Substitutions in a nanobody against a bacterial putative Se/S carrier protein-like domain-containing protein

Target, the putative Se/S carrier protein-like domain-containing protein: MTGKPDYLIALFNSVSHVIRAERILNGQGIPHKIVPVPKHISSDCGVCIRFLPEYRDQIIQKLEGKTEIIEIREL

Starting nanobody (both chains are numbered sequentially, without an antibody scheme): EVQLVESGGGLVQPGGSLRLSCAASDYTSGIIMTGWYRQAPGKGREFVAAIFSGGEINYADSVKGRFTISRDNSKNTVYLQMNSLRAEDTAVYYCAAIVRLGTLYDYWGQGTQVTVSS

The predicted pose of the binder on its target:
């Protein structure tokens, strides 16, 4: 019924980790957005990165060893 | 460069209230989020509350119902109203902002001490 895509979010330990991740993804041209952590998810930093599932493997690969993703969840 | 200045900390009895302020110097249209974080002695910094440029507000579970974040855009100031304070709320409270200036930056204030003690 809805045309809205099923987004994923990547959770991080801190604002600094989120900023580092965003810079990497932006530099790689990977579509993403800084969004609030959804209210049903407990978070240590309040912000996360939203992306479409088709970019999941790229995101994991590009961030590997550079900034730690704590968890990937459904939005 | 964005500079954040916190104020309003102090000593208060359990059950009391304090209102923290975070004033941003240098107006910028690139602020994505302003939030409050706190650090108790011997602990890591933890999220307290945040307000986003679109108006969405998030709270840590430990403060929901007791703390209220708000924003006054005319003064470039974000407030944290803290009610029903408990000893566990004792910490240095930091204001932080995420700002897009070409790329994203995080800015942090110097912190303001909140002490809840009998």
């Amino acid at each position: 019924m809805t045309g809205k895509p099923d987004y994923l979010i990547a959770l991080f330990n801190s604002v600094s980790h989120v900023i580092r991740a965003e810079r990497i993804l932006n530099g790689q041209g990977i579509p993403h957005k800084i969004v609030p952590v959804p209210k049903h998810i407990s978070s240590d930093c309040g912000v996360c990165i939203r992306f479409l599932p088709e970019y999941r493997d790229q995101i994991i690969q590009k961030l590997e060893g550079k900034t730690e993703i704590i968890e990937i969840r459904e939005l | 460069e964005v500079q954040l200045v916190e104020s309003g900390g102090g000593l208060v009895q359990p059950g009391g209230s304090l209102r923290l302020s975070c004033a941003a110097s240098d107006y910028t249209s690139g602020i994505i989020m302003t939030g409050w974080y706190r650090q108790a002695p011997g602990k890591g910094r933890e999220f307290v509350a945040a307000i986003f440029s679109g108006g969405e507000i998030n709270y840590a579970d430990s403060v929901k119902g007791r703390f209220t974040i708000s924003r006054d855009n005319s003064k470039n100031t974000v407030y944290l109203q803290m009610n029903s304070l408990r000893a566990e709320d004792t910490a240095v409270y930091y204001c932080a902002a995420i700002v897009r200036l070409g790329t994203l930056y995080d800015y942090w204030g110097q912190g303001t001490q909140v002490t809840v003690s009998s």

All structures and binding outcomes here are computed predictions, not measurements.

1. The first design puts N58F and R100H into the starting nanobody, our initial incumbent. Asn58 in CDR2 hydrogen-bonds to the backbone of target Val37, and Arg100 in CDR3 forms a salt bridge with target Glu22. Predicted binding with this pair worsens sharply. The variant has no reliable docked position, so there are no new contacts to inspect. Phenylalanine cannot make that hydrogen bond and histidine is shorter and mostly neutral, but either change could be responsible.

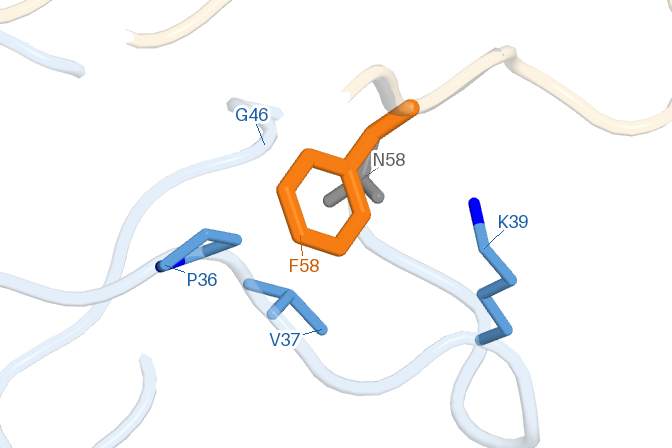
N58F overlaid on the earlier pose near target Pro36, Val37, Lys39 and Gly46, with the old side chain gray, the new one orange and target residues blue. The close-ups each come from a single predicted structure, whose polar contacts are dashed; the text counts only contacts that most of the models share.

2. Next are F52I, N58Q and L104N. In the incumbent, Phe52 in CDR2 rests against target Val35, Pro36 and Val47, and Asn58 bonds to target Val37. Leu104 in CDR3 contacts target Ile19, Glu22 and Ile34, with a backbone hydrogen bond to Arg23. The computed result is much weaker binding to the target. Again the binding mode is uncertain. Shrinking one hydrophobic side chain and making another polar plausibly leaves too little nonpolar contact.

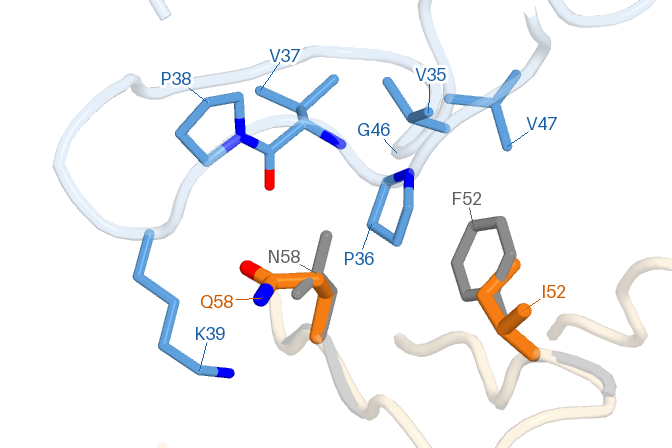
F52I and N58Q overlaid on the earlier pose, near target Val35, Pro36, Val37 and Val47.

3. This design makes L104Y and D106L in CDR3. Leu104 lies against target Ile19, Glu22 and Ile34, while Asp106 sits on target Val15 and Ile19 and hydrogen-bonds to Ser16. Engineered into the incumbent, the pair tightens predicted binding. Tyr104 gives up target Ile19 but keeps its other contacts and adds a hydrogen bond to the Ile34 backbone. Leu106 covers target Val15 and Ile19 without the Ser16 bond. Replacing a charge on that hydrophobic helix face probably helps, as may the tyrosine's extra bond, though the two are not tested separately. The gain comes despite Arg100 losing its salt bridge and Phe52 losing target Val35. This becomes the incumbent, and both substitutions carry forward.

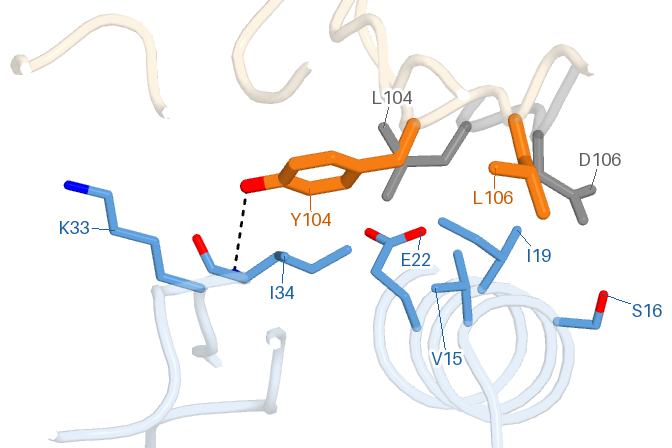
L104Y and D106L beside target Val15, Ser16, Ile19, Glu22 and Ile34.

4. Now take I98Y and L106Y. Both old CDR3 residues contact target Val15 and Ile19, and Ile98 also reaches target Val47. Applied to this binder, the substitutions are predicted to yield a far looser one. No dependable pose emerges. My guess is that two large rings with polar tips fit poorly on a patch shared by two compact aliphatic side chains.

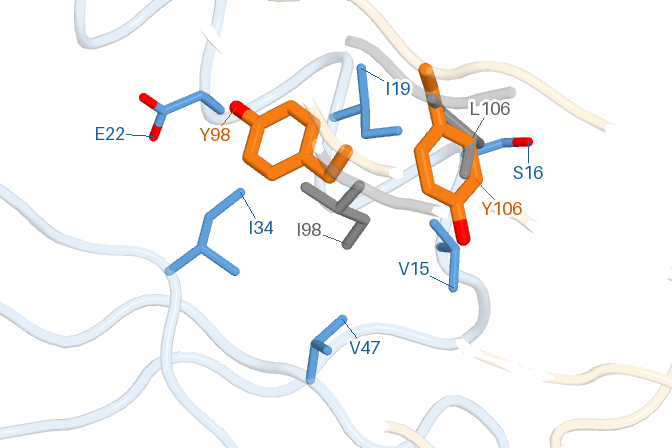
I98Y and L106Y with target Val15, Ile19, Ile34 and Val47.

5. F52L, I98H and Y104A change three contact residues. Phe52 touches target Pro36 and Val47, Ile98 touches target Val15, Ile19 and Val47, and Tyr104 spans target Glu22 and Ile34. Modelled binding with the trio worsens greatly. The nanobody cannot be placed with confidence. Removing two aromatic rings and putting polar histidine on a hydrophobic patch could each contribute.

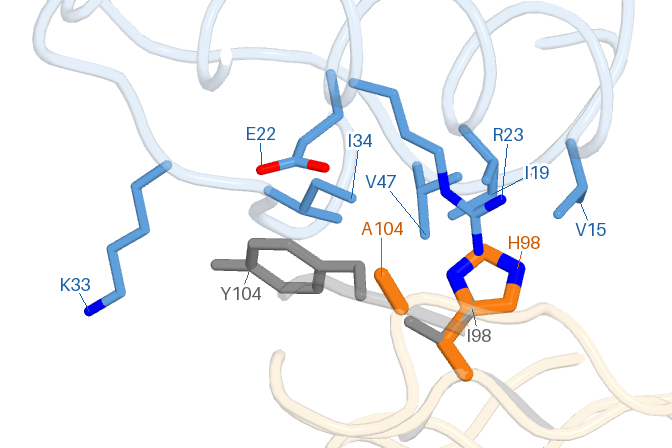
Y104A and I98H overlaid on the earlier pose, near target Val15, Ile19, Glu22, Ile34 and Val47.

6. Here the substitutions are N58D and L106I. In the incumbent, Asn58 hydrogen-bonds to target Lys39 and to the backbones of Val37 and Gly46, while Leu106 covers target Val15 and Ile19. The computation gives much weaker binding. Asp58 only grazes target Val37 and Gly46, with no salt bridge to Lys39, whereas Ile106 keeps both of leucine's partners. Binder Ile32 loses target Ile34, and binder Phe47 gains a backbone bond to target Asp44. I suspect the aspartate most, since it cannot donate hydrogen bonds to backbone carbonyls and offers little nonpolar surface in exchange.

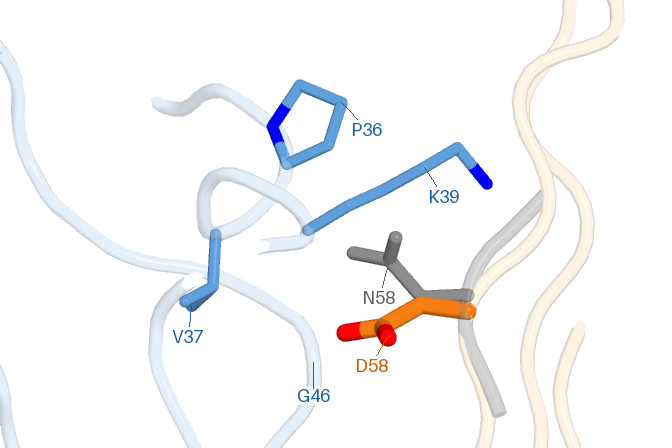
N58D beside target Pro36, Val37, Lys39 and Gly46.

7. This design combines I32Y, E56F and Y104M. Ile32 in CDR1 touches target Ile34, Glu56 in CDR2 touches target Pro36, and Tyr104 both contacts and hydrogen-bonds to target Ile34. Built into the incumbent, the set loosens predicted binding. Met104 keeps target Glu22 and Ile34 but loses the Ile34 backbone bond, and Tyr32 now makes one to that same backbone. Phe56 reaches target Lys39 as well as Pro36. The contacts look respectable and do not readily explain the decline.

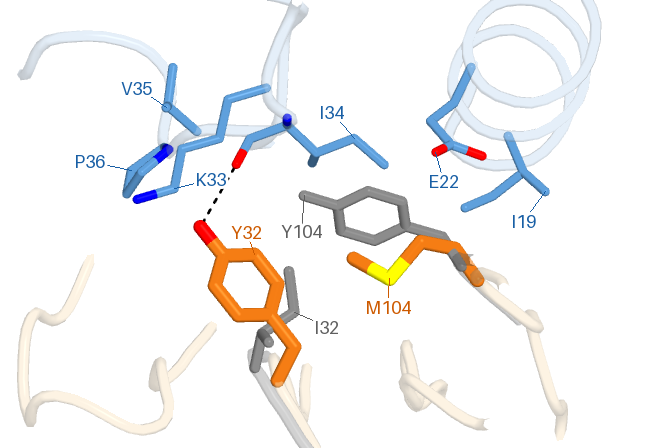
Y104M and I32Y near target Glu22, Lys33, Ile34 and Val35.

8. M33V and I98V shorten two side chains. Met33 in CDR1 only brushes target Val47, while Ile98 contacts target Val15, Ile19 and Val47. Applied together, they yield a much looser predicted binder. Val33 now sits against target Val47 and Phe52 regains target Val35, but Val98 keeps only target Ile19. Isoleucine's extra carbon may be what lets position 98 bridge the target's helix and strand, though the change at 33 could also matter.

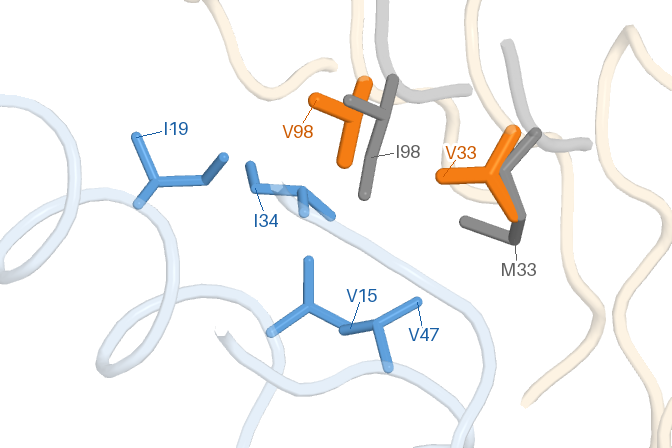
I98V and M33V with target Val15, Ile19, Ile34 and Val47.

9. T103S, Y105W and L106F all fall in CDR3. Thr103 makes glancing contact with target Glu22 and Asn26, as Tyr105 does with target Arg23, while Leu106 lies on target Val15 and Ile19. Predicted binding with these three drops steeply. Ser103 and Trp105 stay peripheral, and Phe106 keeps leucine's partners, but binder Ile98 loses target Val15. The larger ring may crowd its neighbour, although that one lost contact is a thin explanation for so large a drop.

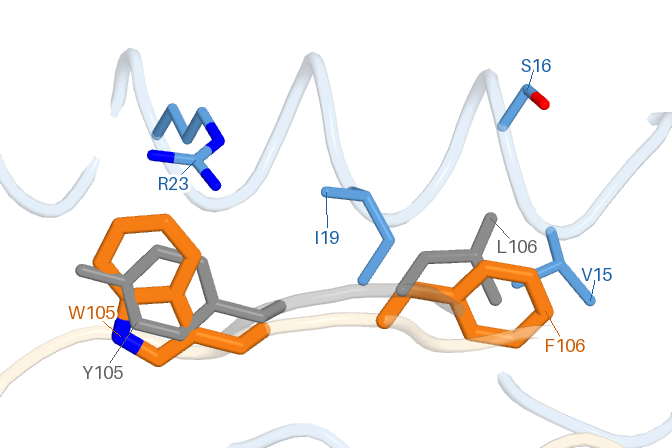
L106F and Y105W near target Val15, Ser16, Ile19 and Arg23.

10. The next pair is I57A and L106M. Ile57 in CDR2 makes a backbone hydrogen bond to target Lys39, and Leu106 covers target Val15 and Ile19. Computed for this pair is far weaker binding. Ala57 loses the bond and scarcely meets target Lys39, while Met106 retains both helix contacts. Since the bond came from the main chain, isoleucine may act indirectly by holding CDR2 in shape. Flexible methionine might also fit less snugly than leucine.

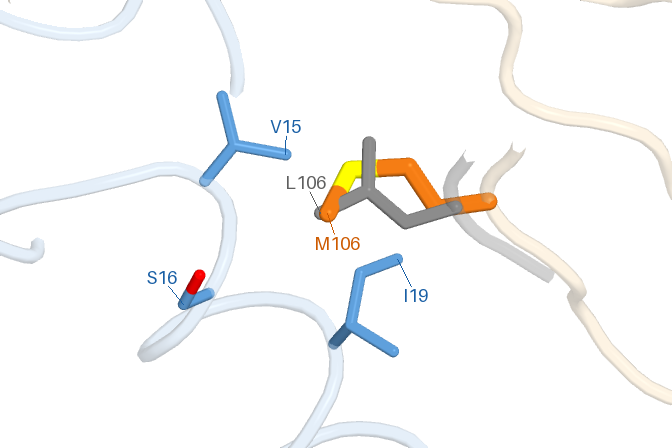
L106M beside target Val15, Ser16 and Ile19.

11. Consider I57T, N58P and I98L. Ile57 bonds to target Lys39, Asn58 bonds to target Val37, Lys39 and Gly46, and Ile98 touches target Val15, Ile19 and Val47. Engineered into the incumbent, they loosen modelled binding. Thr57 has no stable contact, Pro58 rests only on target Gly46, and binder Ile32 loses target Ile34. Leu98, like valine before it, keeps only target Ile19. That suggests shape matters at 98 as well as size, though the lost CDR2 bonds could equally account for the result.

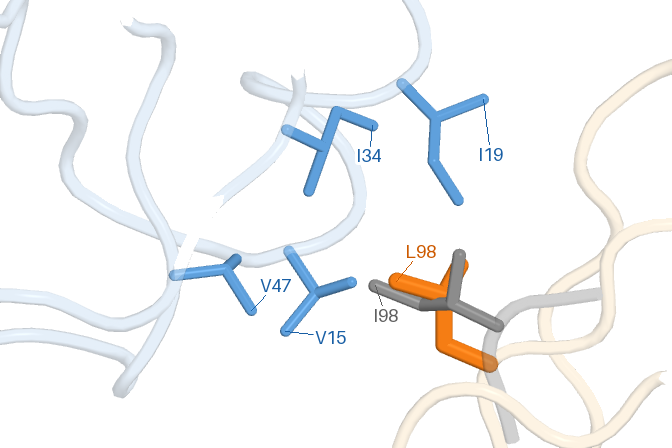
I98L with target Val15, Ile19, Ile34 and Val47.

12. F52V comes with Y104L, which restores the starting residue at 104. Phe52 contacts target Pro36 and Val47, and Tyr104 contacts target Glu22 and Ile34. Applied to this binder, the pair gives a much looser predicted complex. Val52 reaches only target Pro36. Leu104 keeps target Glu22 and returns to Ile19, but loses Ile34 entirely. Both shorter side chains let go of a target strand residue, so the reach of the rings probably matters.

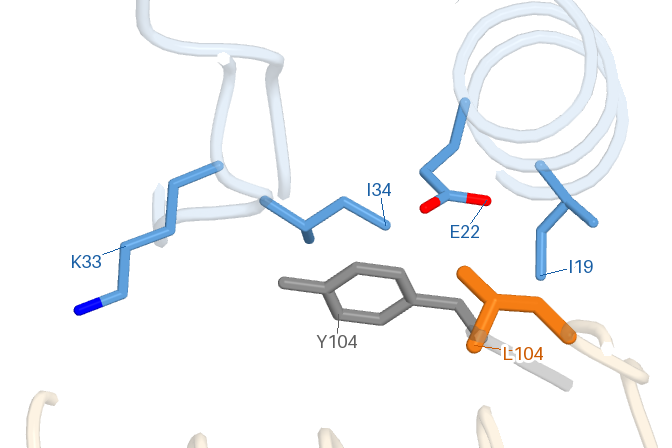
Y104L near target Ile19, Glu22, Lys33 and Ile34.

13. This design carries E56D, T103S and Y104R. Glu56 touches target Pro36, Thr103 skims target Glu22 and Asn26, and Tyr104 is anchored on target Glu22 and Ile34. Expected binding with them worsens considerably. Asp56 keeps its contact, Ser103 has no lasting one, and Phe52 regains target Val35. Arg104 merely brushes target Arg23 and forms no salt bridge with Glu22. Losing the tyrosine's contacts is the likeliest cause, and a nearby acid evidently does not guarantee an ion pair.

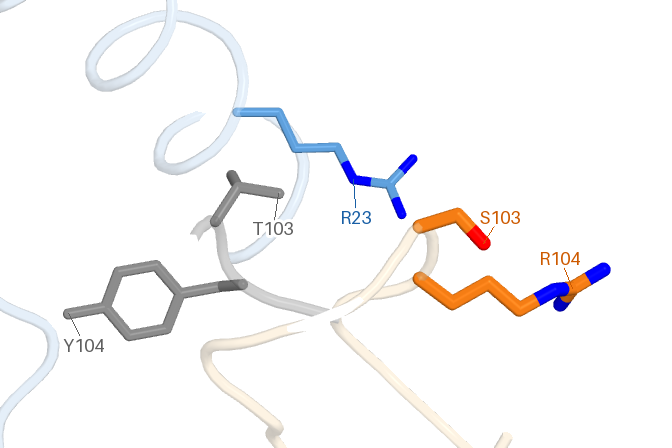
Y104R and T103S near target Arg23, with the old binder overlaid on the new pose.

14. N58Q and Y104N each introduce an amide. Asn58 bonds to target Val37, Lys39 and Gly46, while Tyr104 holds target Glu22 and Ile34. The computed binding is much weaker. Gln58 keeps only the bond to target Val37, Asn104 hardly meets target Arg23, and Glu56 loses target Pro36. Binder Phe52, Arg100 and Thr103 gain contacts with target Val35, Glu22 and Arg23 respectively. Even with the salt bridge restored, these apparently cannot cover the losses at 58 and 104.

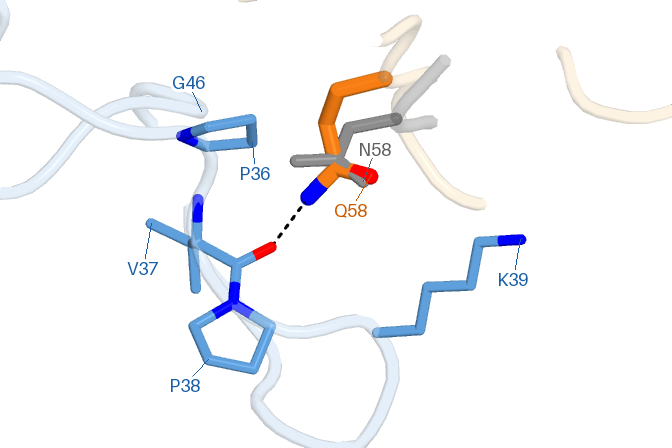
N58Q beside target Pro36, Val37, Lys39 and Gly46.

15. Here we have E56R, Y104E and Y105V. Glu56 touches target Pro36, Tyr104 lies against target Glu22 and Ile34, and Tyr105 grazes target Arg23. Put into the incumbent, the set greatly loosens predicted binding. Arg56 and Val105 keep the old contacts. Glu104 still touches target Ile34 but loses the hydrogen bonds and brings a negative charge close to target Glu22, which is probably repulsive. Binder Ile32 and Ile98 also lose target Ile34 and Val47 respectively.

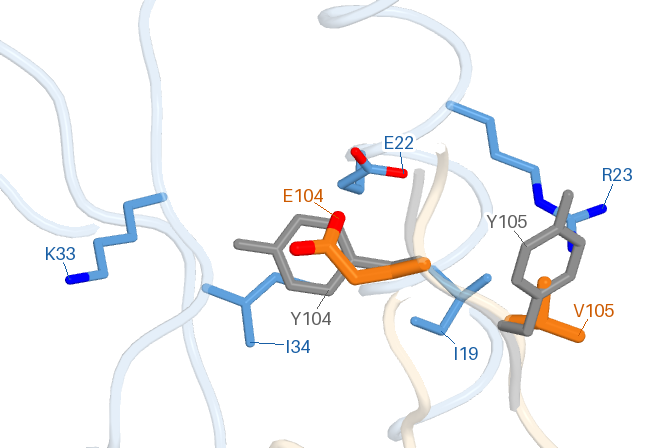
Y104E and Y105V near target Ile19, Glu22, Arg23 and Ile34.

16. This design makes N58L, T103F and Y105Q. Asn58 hydrogen-bonds to target Val37, Lys39 and Gly46, while Thr103 and Tyr105 lightly touch target Glu22, Asn26 and Arg23 between them. Applied to this binder, the three yield a tighter predicted binder. Leu58 trades the hydrogen bonds for close contact with target Pro36, Val37, Lys39 and Gly46. Neither Phe103 nor Gln105 contacts the target consistently, so leucine is the likeliest contributor, though it is not isolated. The site seems to reward being well filled, which aspartate, proline and glutamine did not achieve, and phenylalanine may have been too bulky. This becomes the incumbent.

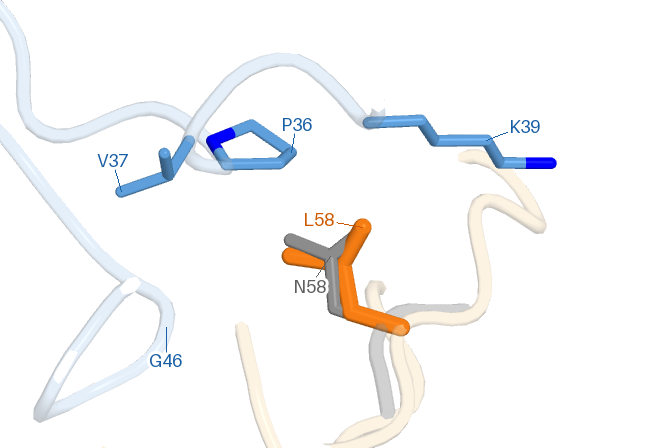
N58L beside target Pro36, Val37, Lys39 and Gly46.

Design 16 is the best overall. It carries N58L, T103F, L104Y, Y105Q and D106L, has a confidently modelled interface, and is predicted to bind far better than the starting nanobody.

Final sequence: EVQLVESGGGLVQPGGSLRLSCAASDYTSGIIMTGWYRQAPGKGREFVAAIFSGGEILYADSVKGRFTISRDNSKNTVYLQMNSLRAEDTAVYYCAAIVRLGFYQLYWGQGTQVTVSS

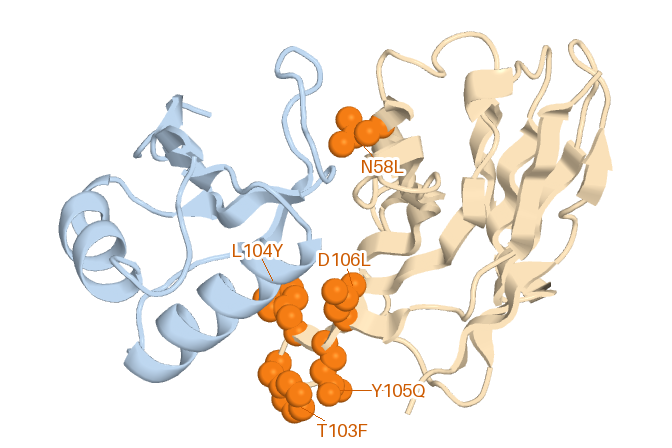
The whole final complex, with the target pale blue, the binder pale orange and side chains that differ from the start as orange spheres.

For this target, the predictions favor well-fitted hydrophobic contact. On the binder, that means Leu106 over the target's helical Val15 and Ile19, and Ile98 between target Ile19 and Val47. Tyr104 lies across target Glu22 and Ile34 and bonds to the Ile34 backbone. In CDR2, the ring of Phe52 covers target Pro36 and Val47, and Leu58 fills the site at target Pro36, Val37, Lys39 and Gly46. Binder Ile32 and Glu56 add contacts with target Ile34 and Pro36, while framework Tyr37 and Phe47, never varied, flank target Cys45. Positions 103 and 105 make no consistent contact, and the Arg100 salt bridge appears dispensable.

The predictions disfavor charged or small side chains at 104, aspartate or glutamine at 58, smaller residues at 52 or 57, and aromatic rings at 98 or 106. Even conservative swaps at 98 and 106 appear only in designs that fare worse. Every design changes several residues at once, so these preferences are inferences about individual positions.